Fitting a minibinder to a nucleotidyltransferase domain

The surface this binder covers is built mostly from helices, where leucines and tyrosines lie among charged side chains, with a few strand and loop residues alongside. It belongs to a polymerase beta nucleotidyltransferase domain-containing protein from a Chloroflexota bacterium. The binder has 77 residues and meets it with two helices.

The target sequence: MDEDRLRGVCQEYGIELVVLFGSRATGHAREGSDYDVGVLRQEGIIPAEDFLKLAYRLSQVLGMGNVDLVDLRRASPLLKYEATRAAQVLYEARPAAFNIFRVLAWKQYQDARHDIYRLLPVYIEDSLEALLS

The starting binder: SKIIEERAEIIQELIEKMRAILKEVKEVNKQYESGEISEEEIIEAQIKLIKTFLKLKQAVKIVKFKLPKEIEKEEKQ

Backbone model:
């Protein structure tokens, strides 16, 4: 991984945080597993026109062939929690960016813990509605 | 054109797969509510389903991003 090139891509797209999560971060990856990469933009969501380009740029810089890019600002509460539970931090634009995000994600998870499973259908429905508009 | 029709069919197929994921999430939720599966099991199942959903969503975005340019090209006639 080339830290200077990663910083350059993140600065170009206004990214404040990049994390690797899921099976690749925990060491439980099967051969051929995708790389779950979460990003948090400093301001707002990642524009749709930039999403594919950013995923491609990150795959090249990180040396990862199968990057599943996740916009952490729009992720479901469960996915935000998963993205911080055992994540490997690849990039932080500011000190404590990951820790701040993690605390907020964990608080959201704890506030909903017995009912968090009910949030996923809503997230999917909202995502489908936005995609079809 | 054939290209536009083929891409629209691909998008429709991907959307139907995404709707199928929603249906599976609702089914797993019923299993949890009935006590058939544990809290740990519903969390693991939902994480797998959301990862699949996001892959499908990304695929739709790829096809959809290219499709507007081809529609715009035909509409200029």
């Amino acid at each position: 991984m080339d830290e200077d090139r990663l910083r350059g891509v993140c600065q170009e797209y206004g990214i404040e945080l990049v994390v690797l999560f899921g099976s690749r971060a925990t060491g439980h990856a099967r051969e051929g597993s995708d790389y779950d990469v979460g990003v948090l933009r400093q301001e707002g969501i990642i524009p749709a026109e930039d999403f594919l380009k950013l995923a491609y740029r990150l795959s090249q810089v990180l040396g990862m062939g199968n990057v599943d890019l996740v916009d952490l600002r729009r992720a479901s509460p469960l996915l935000k929690y998963e993205a911080t539970r055992a994540a490997q931090v690849l990039y932080e634009a500011r000190p404590a960016a990951f820790n701040i995000f993690r605390v907020l994600a964990w608080k959201q998870y704890q506030d909903a813990r017995h009912d968090i499973y009910r949030l996923l259908p809503v997230y999917i429905e909202d995502s489908l509605e936005a995609l079809l508009s | 054109s054939k290209i536009i029709e083929e891409r629209a069919e691909i998008i429709q197929e991907l959307i139907e797969k995404m709707r199928a994921i929603l249906k599976e999430v609702k089914e797993v939720n019923k299993q949890y509510e009935s006590g058939e599966i544990s809290e740990e099991e519903i969390i693991e199942a939902q994480i797998k389903l959301i990862k699949t959903f996001l892959k499908l969503k990304q695929a739709v975005k790829i096809v959809k991003f290219k499709l507007p340019k081809e529609i715009e090209k035909e509409e200029k006639q």

Every structure here, and the effect of every mutation, is computed rather than measured. Each variant is compared with the parent sequence, the best design so far, and its mutations are carried forward only if it improves on that parent.

Q: The binder's Asn29, in helix 1, rests against target Tyr117 and hydrogen bonds to its backbone. What does N29F do?

A: Predicted affinity stays about level. The phenylalanine lies against target Tyr117 and Arg118, while binder Glu39 replaces Glu33 as a partner of that tyrosine. The new contacts may offset the lost backbone bond.

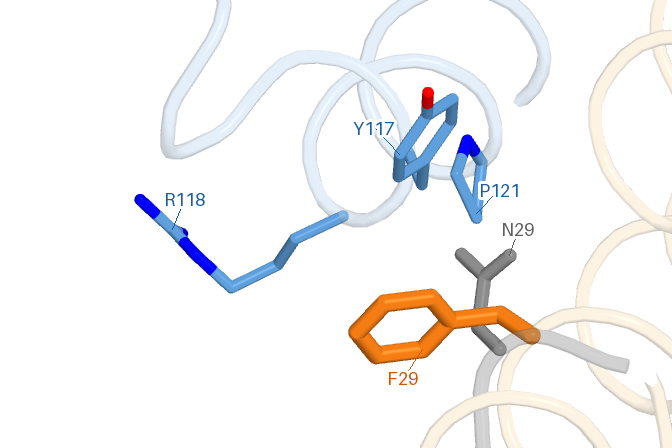
N29F, with the old side chain in gray, the new one in orange, and target Tyr117, Arg118 and Pro121 in blue. In every panel, a dashed line is a polar contact in that particular model; the text follows the consensus of the predictions, so the two can differ.

Q: In helix 2, binder Gln58 leans on target Phe51. How does Q58E fare?

A: The calculation has no real preference. Glutamate makes no lasting contact with the target, which suggests that the glutamine's contact contributes little.

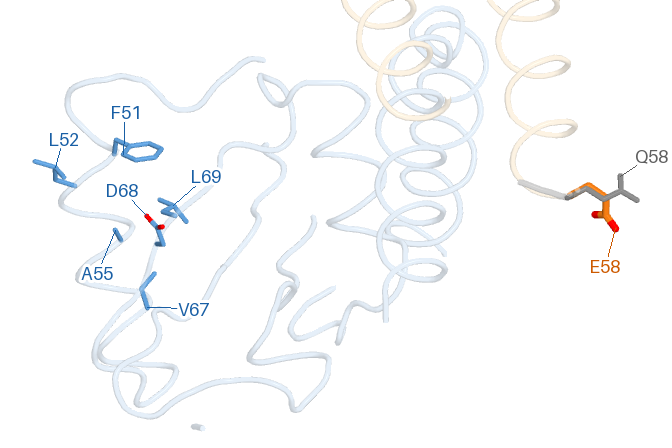
Q58E beside target Phe51, Leu52 and Asp68.

Q: Tyr32, in the binder's first helix, packs against target Tyr117. What happens with Y32D?

A: Predicted affinity falls, and the binder can no longer be placed reliably on the target. A short, charged aspartate is probably a poor substitute for an aromatic ring that covers part of the target tyrosine.

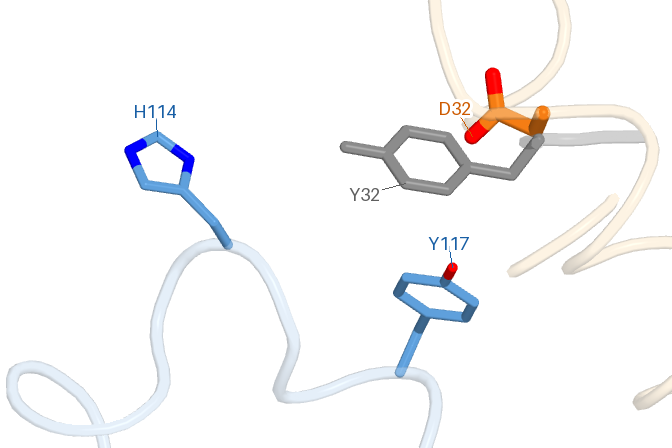
Y32D laid onto the parent's pose, with target His114 and Tyr117.

Q: Binder Leu54, in helix 2, only grazes target Val70, Leu79 and Tyr123. Does L54A matter?

A: There is no clear predicted gain or loss. Alanine has no steady partner, although binder Phe53 now reaches target Tyr123 and binder Lys57 bonds to target Ser127. The leucine appears dispensable.

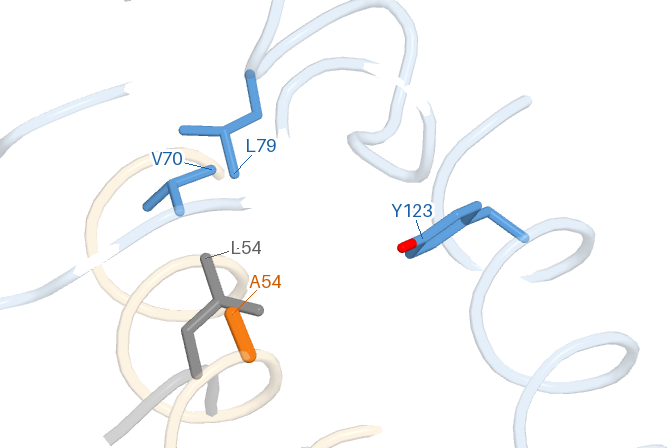
L54A near target Val70, Leu79 and Tyr123.

Q: Next door, binder Phe53 sits against target Ile124, Ser127 and Leu128. What comes of F53M?

A: Modelled binding is much the same. Methionine keeps only Ile124 of those partners. Adjustments elsewhere, including a hydrogen bond from binder Lys57 to target Tyr123, may compensate.

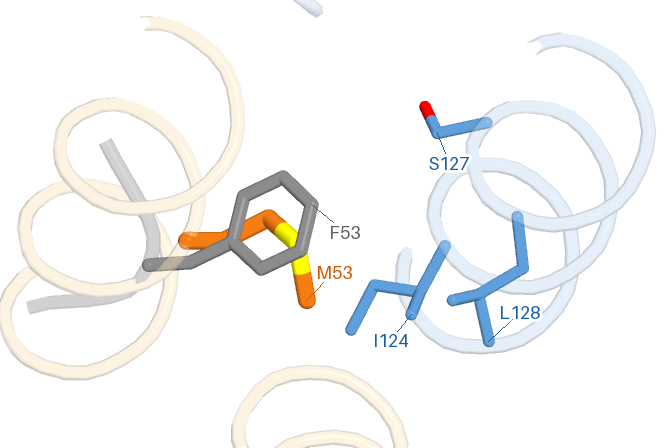
F53M with target Ile124, Ser127 and Leu128.

Q: Lys26, on binder helix 1, forms a salt bridge with target Glu125. What is the effect of K26R?

A: Predicted affinity holds steady. Arginine makes the same bridge, so either positive side chain seems to serve. Another bridge appears between binder Glu39 and target Arg113, without evident benefit.

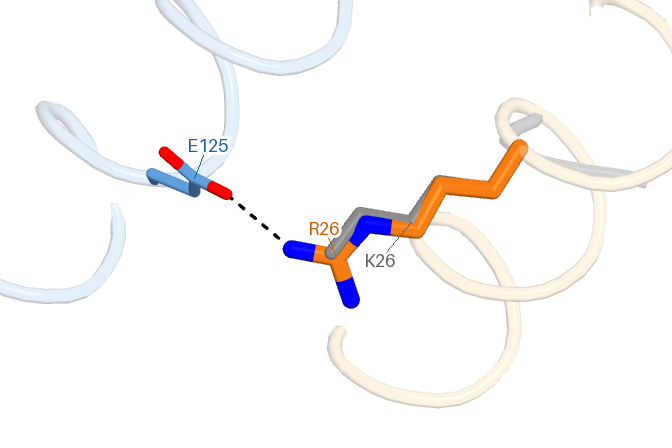
K26R and target Glu125.

Q: In helix 1, binder Leu22 touches target Pro121, Ile124 and Glu125, and binder Glu33 hydrogen bonds to target Tyr117. In helix 2, Ile47 meets target Leu78 and Glu82. How does L22R/E33D/I47K compare?

A: It is disfavored by the calculation, which finds no dependable bound arrangement. Putting charges at two hydrophobic packing positions is a plausible cause, but the shortened acid could also matter, and no single mutation can be blamed.

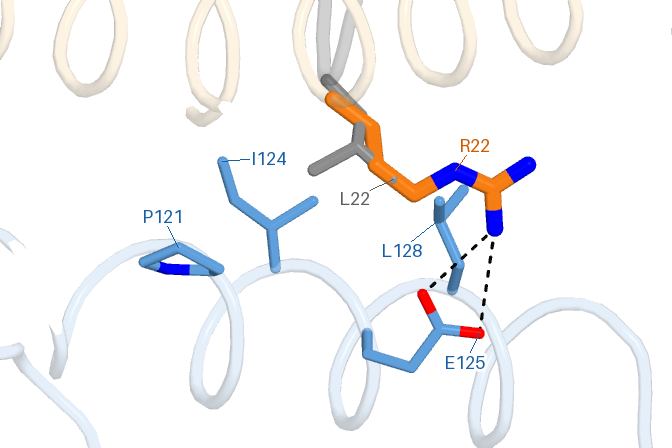
L22R among target Pro121, Ile124, Glu125 and Leu128.

Q: The parent sequence still has Asn29, bonded to the backbone of target Tyr117. What about N29D?

A: This is a predicted loss, with no trustworthy model of the complex. Since phenylalanine is tolerated here, losing the hydrogen bond is unlikely to be the whole reason. More likely, a negative charge is costly to shield from water against the target's backbone.

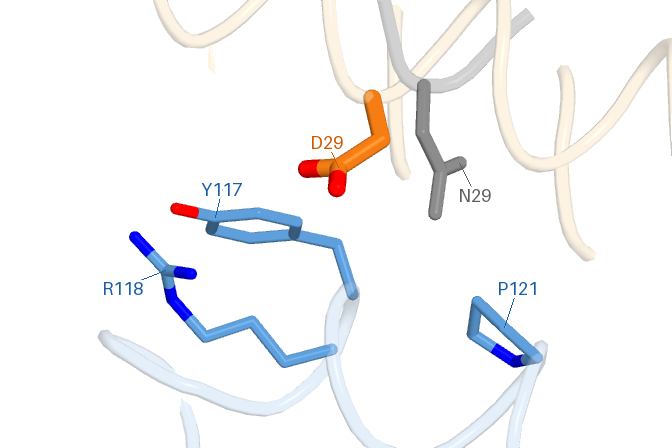
N29D near target Tyr117, Arg118 and Pro121.

Q: Binder Leu54 still just brushes target Val70, Leu79 and Tyr123. What does L54H bring?

A: Predicted affinity rises, and L54H joins the parent sequence. Histidine settles against target Val70 and Leu79, and among other new contacts binder Glu44 pairs with target Arg85. The flat ring probably fits a space that neither leucine nor alanine uses well.

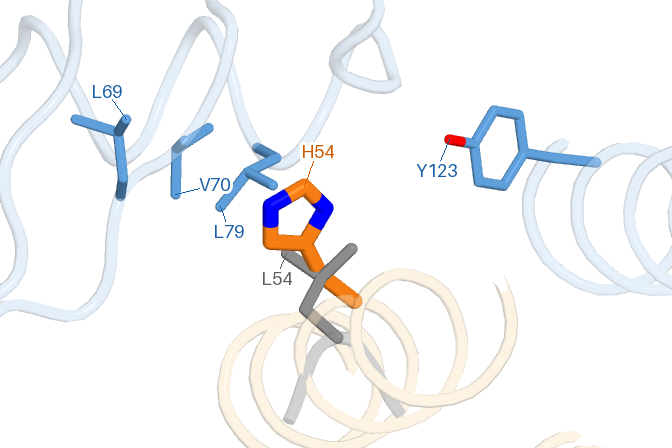
L54H with target Leu69, Val70, Leu79 and Tyr123.

Q: Ile43, in binder helix 2, makes only glancing contact with target Tyr109 and Ile116. How does I43Y turn out?

A: The result is a large predicted gain, and the mutation is kept. Tyrosine packs against target Leu78, Tyr81 and Glu82 and hydrogen bonds to that glutamate. Elsewhere, binder Glu33 gains a salt bridge to target Arg118, while binder Glu44 loses its bridge to target Arg85. The likely advantage is reach, with a broad ring for the nonpolar surface and a hydroxyl suited to the nearby acid.

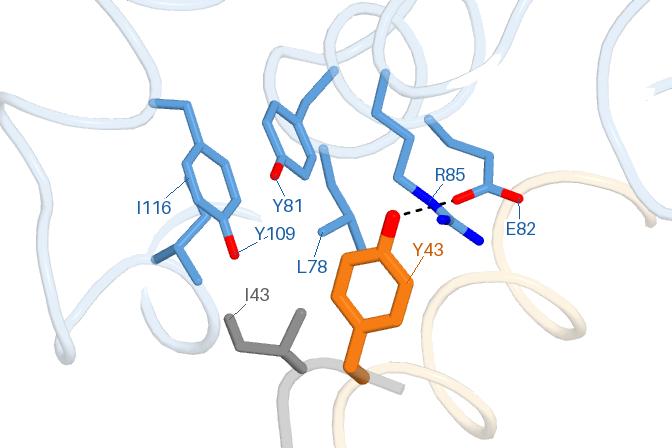
I43Y among target Leu78, Tyr81, Glu82 and Arg85.

Q: Binder Lys23, in helix 1, has no regular target partner. In helix 2, Ile47 touches target Leu78 and Glu82, and Lys57 now bonds to target Tyr123 and rests on target Leu131. What follows from K23E/I47V/K57E?

A: The variant is favored by the calculation and becomes the parent sequence. On the binder, Glu23 stays free, Val47 keeps the isoleucine's partners, and Glu57 forms a salt bridge with target Arg74. Binder His54 also gains a hydrogen bond to the backbone of target Asp71. The new charge pair is an appealing explanation, but none of these mutations is tested alone.

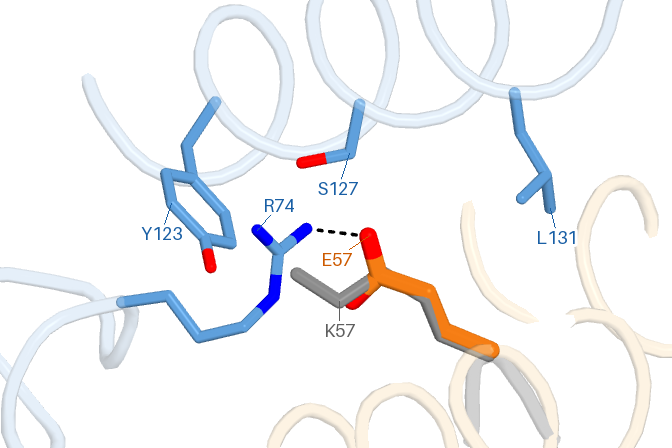
K57E with target Arg74, Tyr123, Ser127 and Leu131.

Q: Binder Ile15, in helix 1, lies against Leu128 and Leu132 near the target's C-terminus. What does I15T change?

A: Expected affinity hardly moves. Threonine keeps the contact with Leu132 and gives up Leu128, so this position may not need a fully hydrophobic side chain.

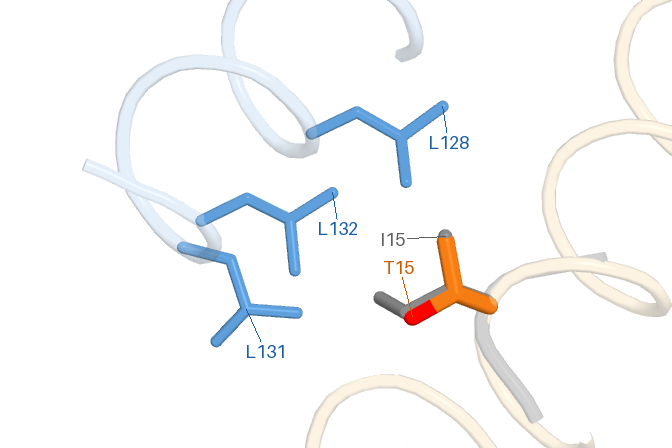
I15T beside target Leu128, Leu131 and Leu132.

Q: Lys61, in binder helix 2, touches target Leu131 and sits close to the similarly charged target Arg74. How does K61R do?

A: The calculation rates the two about equally. Arginine loses the leucine contact and remains near Arg74, presumably leaving any repulsion in place.

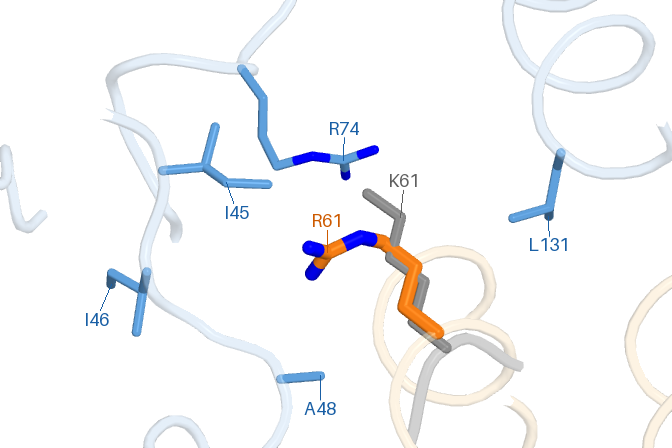
K61R near target Ile45, Arg74 and Leu131.

Q: Further along that helix, binder Phe65 covers target Ala48 and Glu49. What happens with F65Y?

A: Predicted binding is essentially unchanged. Tyrosine keeps both contacts and adds a hydrogen bond to Glu49, while binder His54 loses its bond to target Asp71. These may cancel, or the new bond may offer little over one to water.

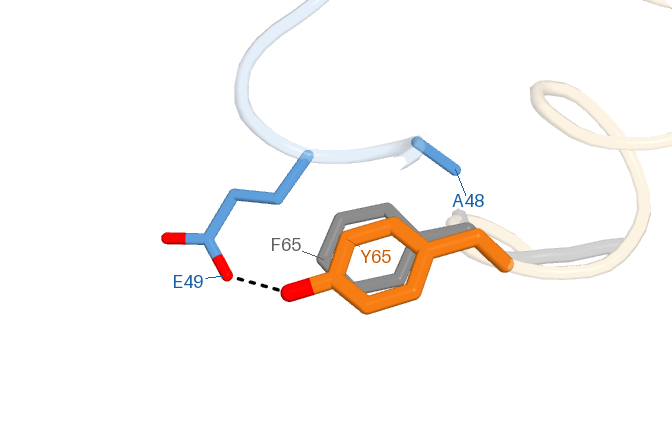
F65Y with target Ala48 and Glu49.

Q: Binder Gln58 still rests on target Phe51. Where does Q58I lead?

A: Predicted affinity is about the same. Isoleucine also meets Phe51, but nearby contacts shift: binder His54 loses its packing with target Val70 and its bond to target Asp71, and picks up target Tyr123. As with glutamate, the choice of residue here seems to matter little.

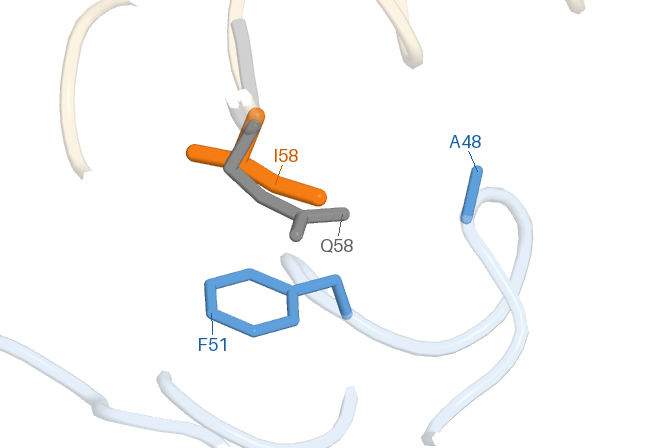
Q58I beside target Ala48 and Phe51.

Q: Binder Ile3 in helix 1 and Leu49 in helix 2 have no stable target contacts, while Gln58 has target Phe51. What does I3E/L49Q/Q58I do?

A: The calculation again sees little difference. On the binder, Glu3 stays clear of the target, Gln49 skims target Leu120, and Ile58 meets target Phe51. The bond from binder His54 to target Asp71 is lost, as with Q58I alone. The two added mutations probably engage the target too little to count.

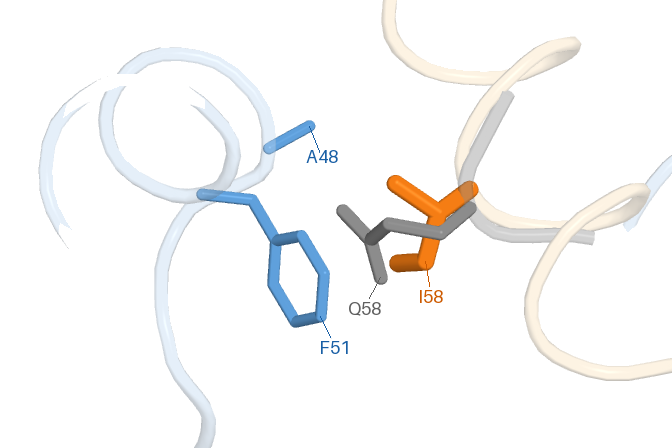
Q58I in the combined variant, with target Ala48 and Phe51.

The best design overall carries K23E/I43Y/I47V/L54H/K57E. It shows a large predicted gain over the starting binder, and its interface is modelled with confidence.

Its sequence: SKIIEERAEIIQELIEKMRAILEEVKEVNKQYESGEISEEEIYEAQVKLIKTFHKLEQAVKIVKFKLPKEIEKEEKQ

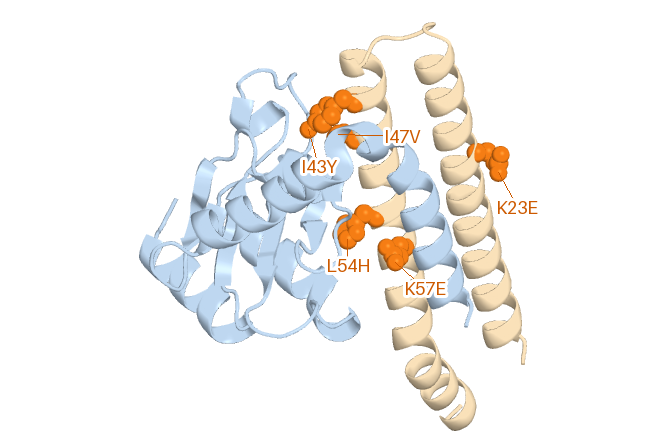
The final complex, with the target in pale blue, the binder in pale orange, and side chains that differ from the start as orange spheres.

The predictions favor a binder that lays hydrophobic side chains along the target's helical stretch from Tyr117 to Leu132. Binder Ile15, Met18, Leu22, Val25, Ile42, Ile50, Phe53 and Val60 supply that surface, while Asn29 and Gln46 hydrogen bond to the backbone of target Tyr117. The clearest predicted gains come from placing rings where aliphatic side chains scarcely reach the target: above all tyrosine at binder position 43, against target Leu78, Tyr81 and Glu82, and also histidine at 54, beside target Val70.

Around this packing, the favored design matches charges. Binder Lys26, Lys51 and Lys55 face target Glu125, Asp36 and Asp68, and binder Glu33 and Glu57 face target Arg118 and Arg74, though the worth of each pair is not isolated. Binder positions 15, 26, 53, 58, 61 and 65 accept the substitutions tried without predicted benefit. The calculation argues against aspartate at binder position 29 or 32, next to target Tyr117, and against the combined change that puts positive charges at packing positions 22 and 47 while shortening binder Glu33.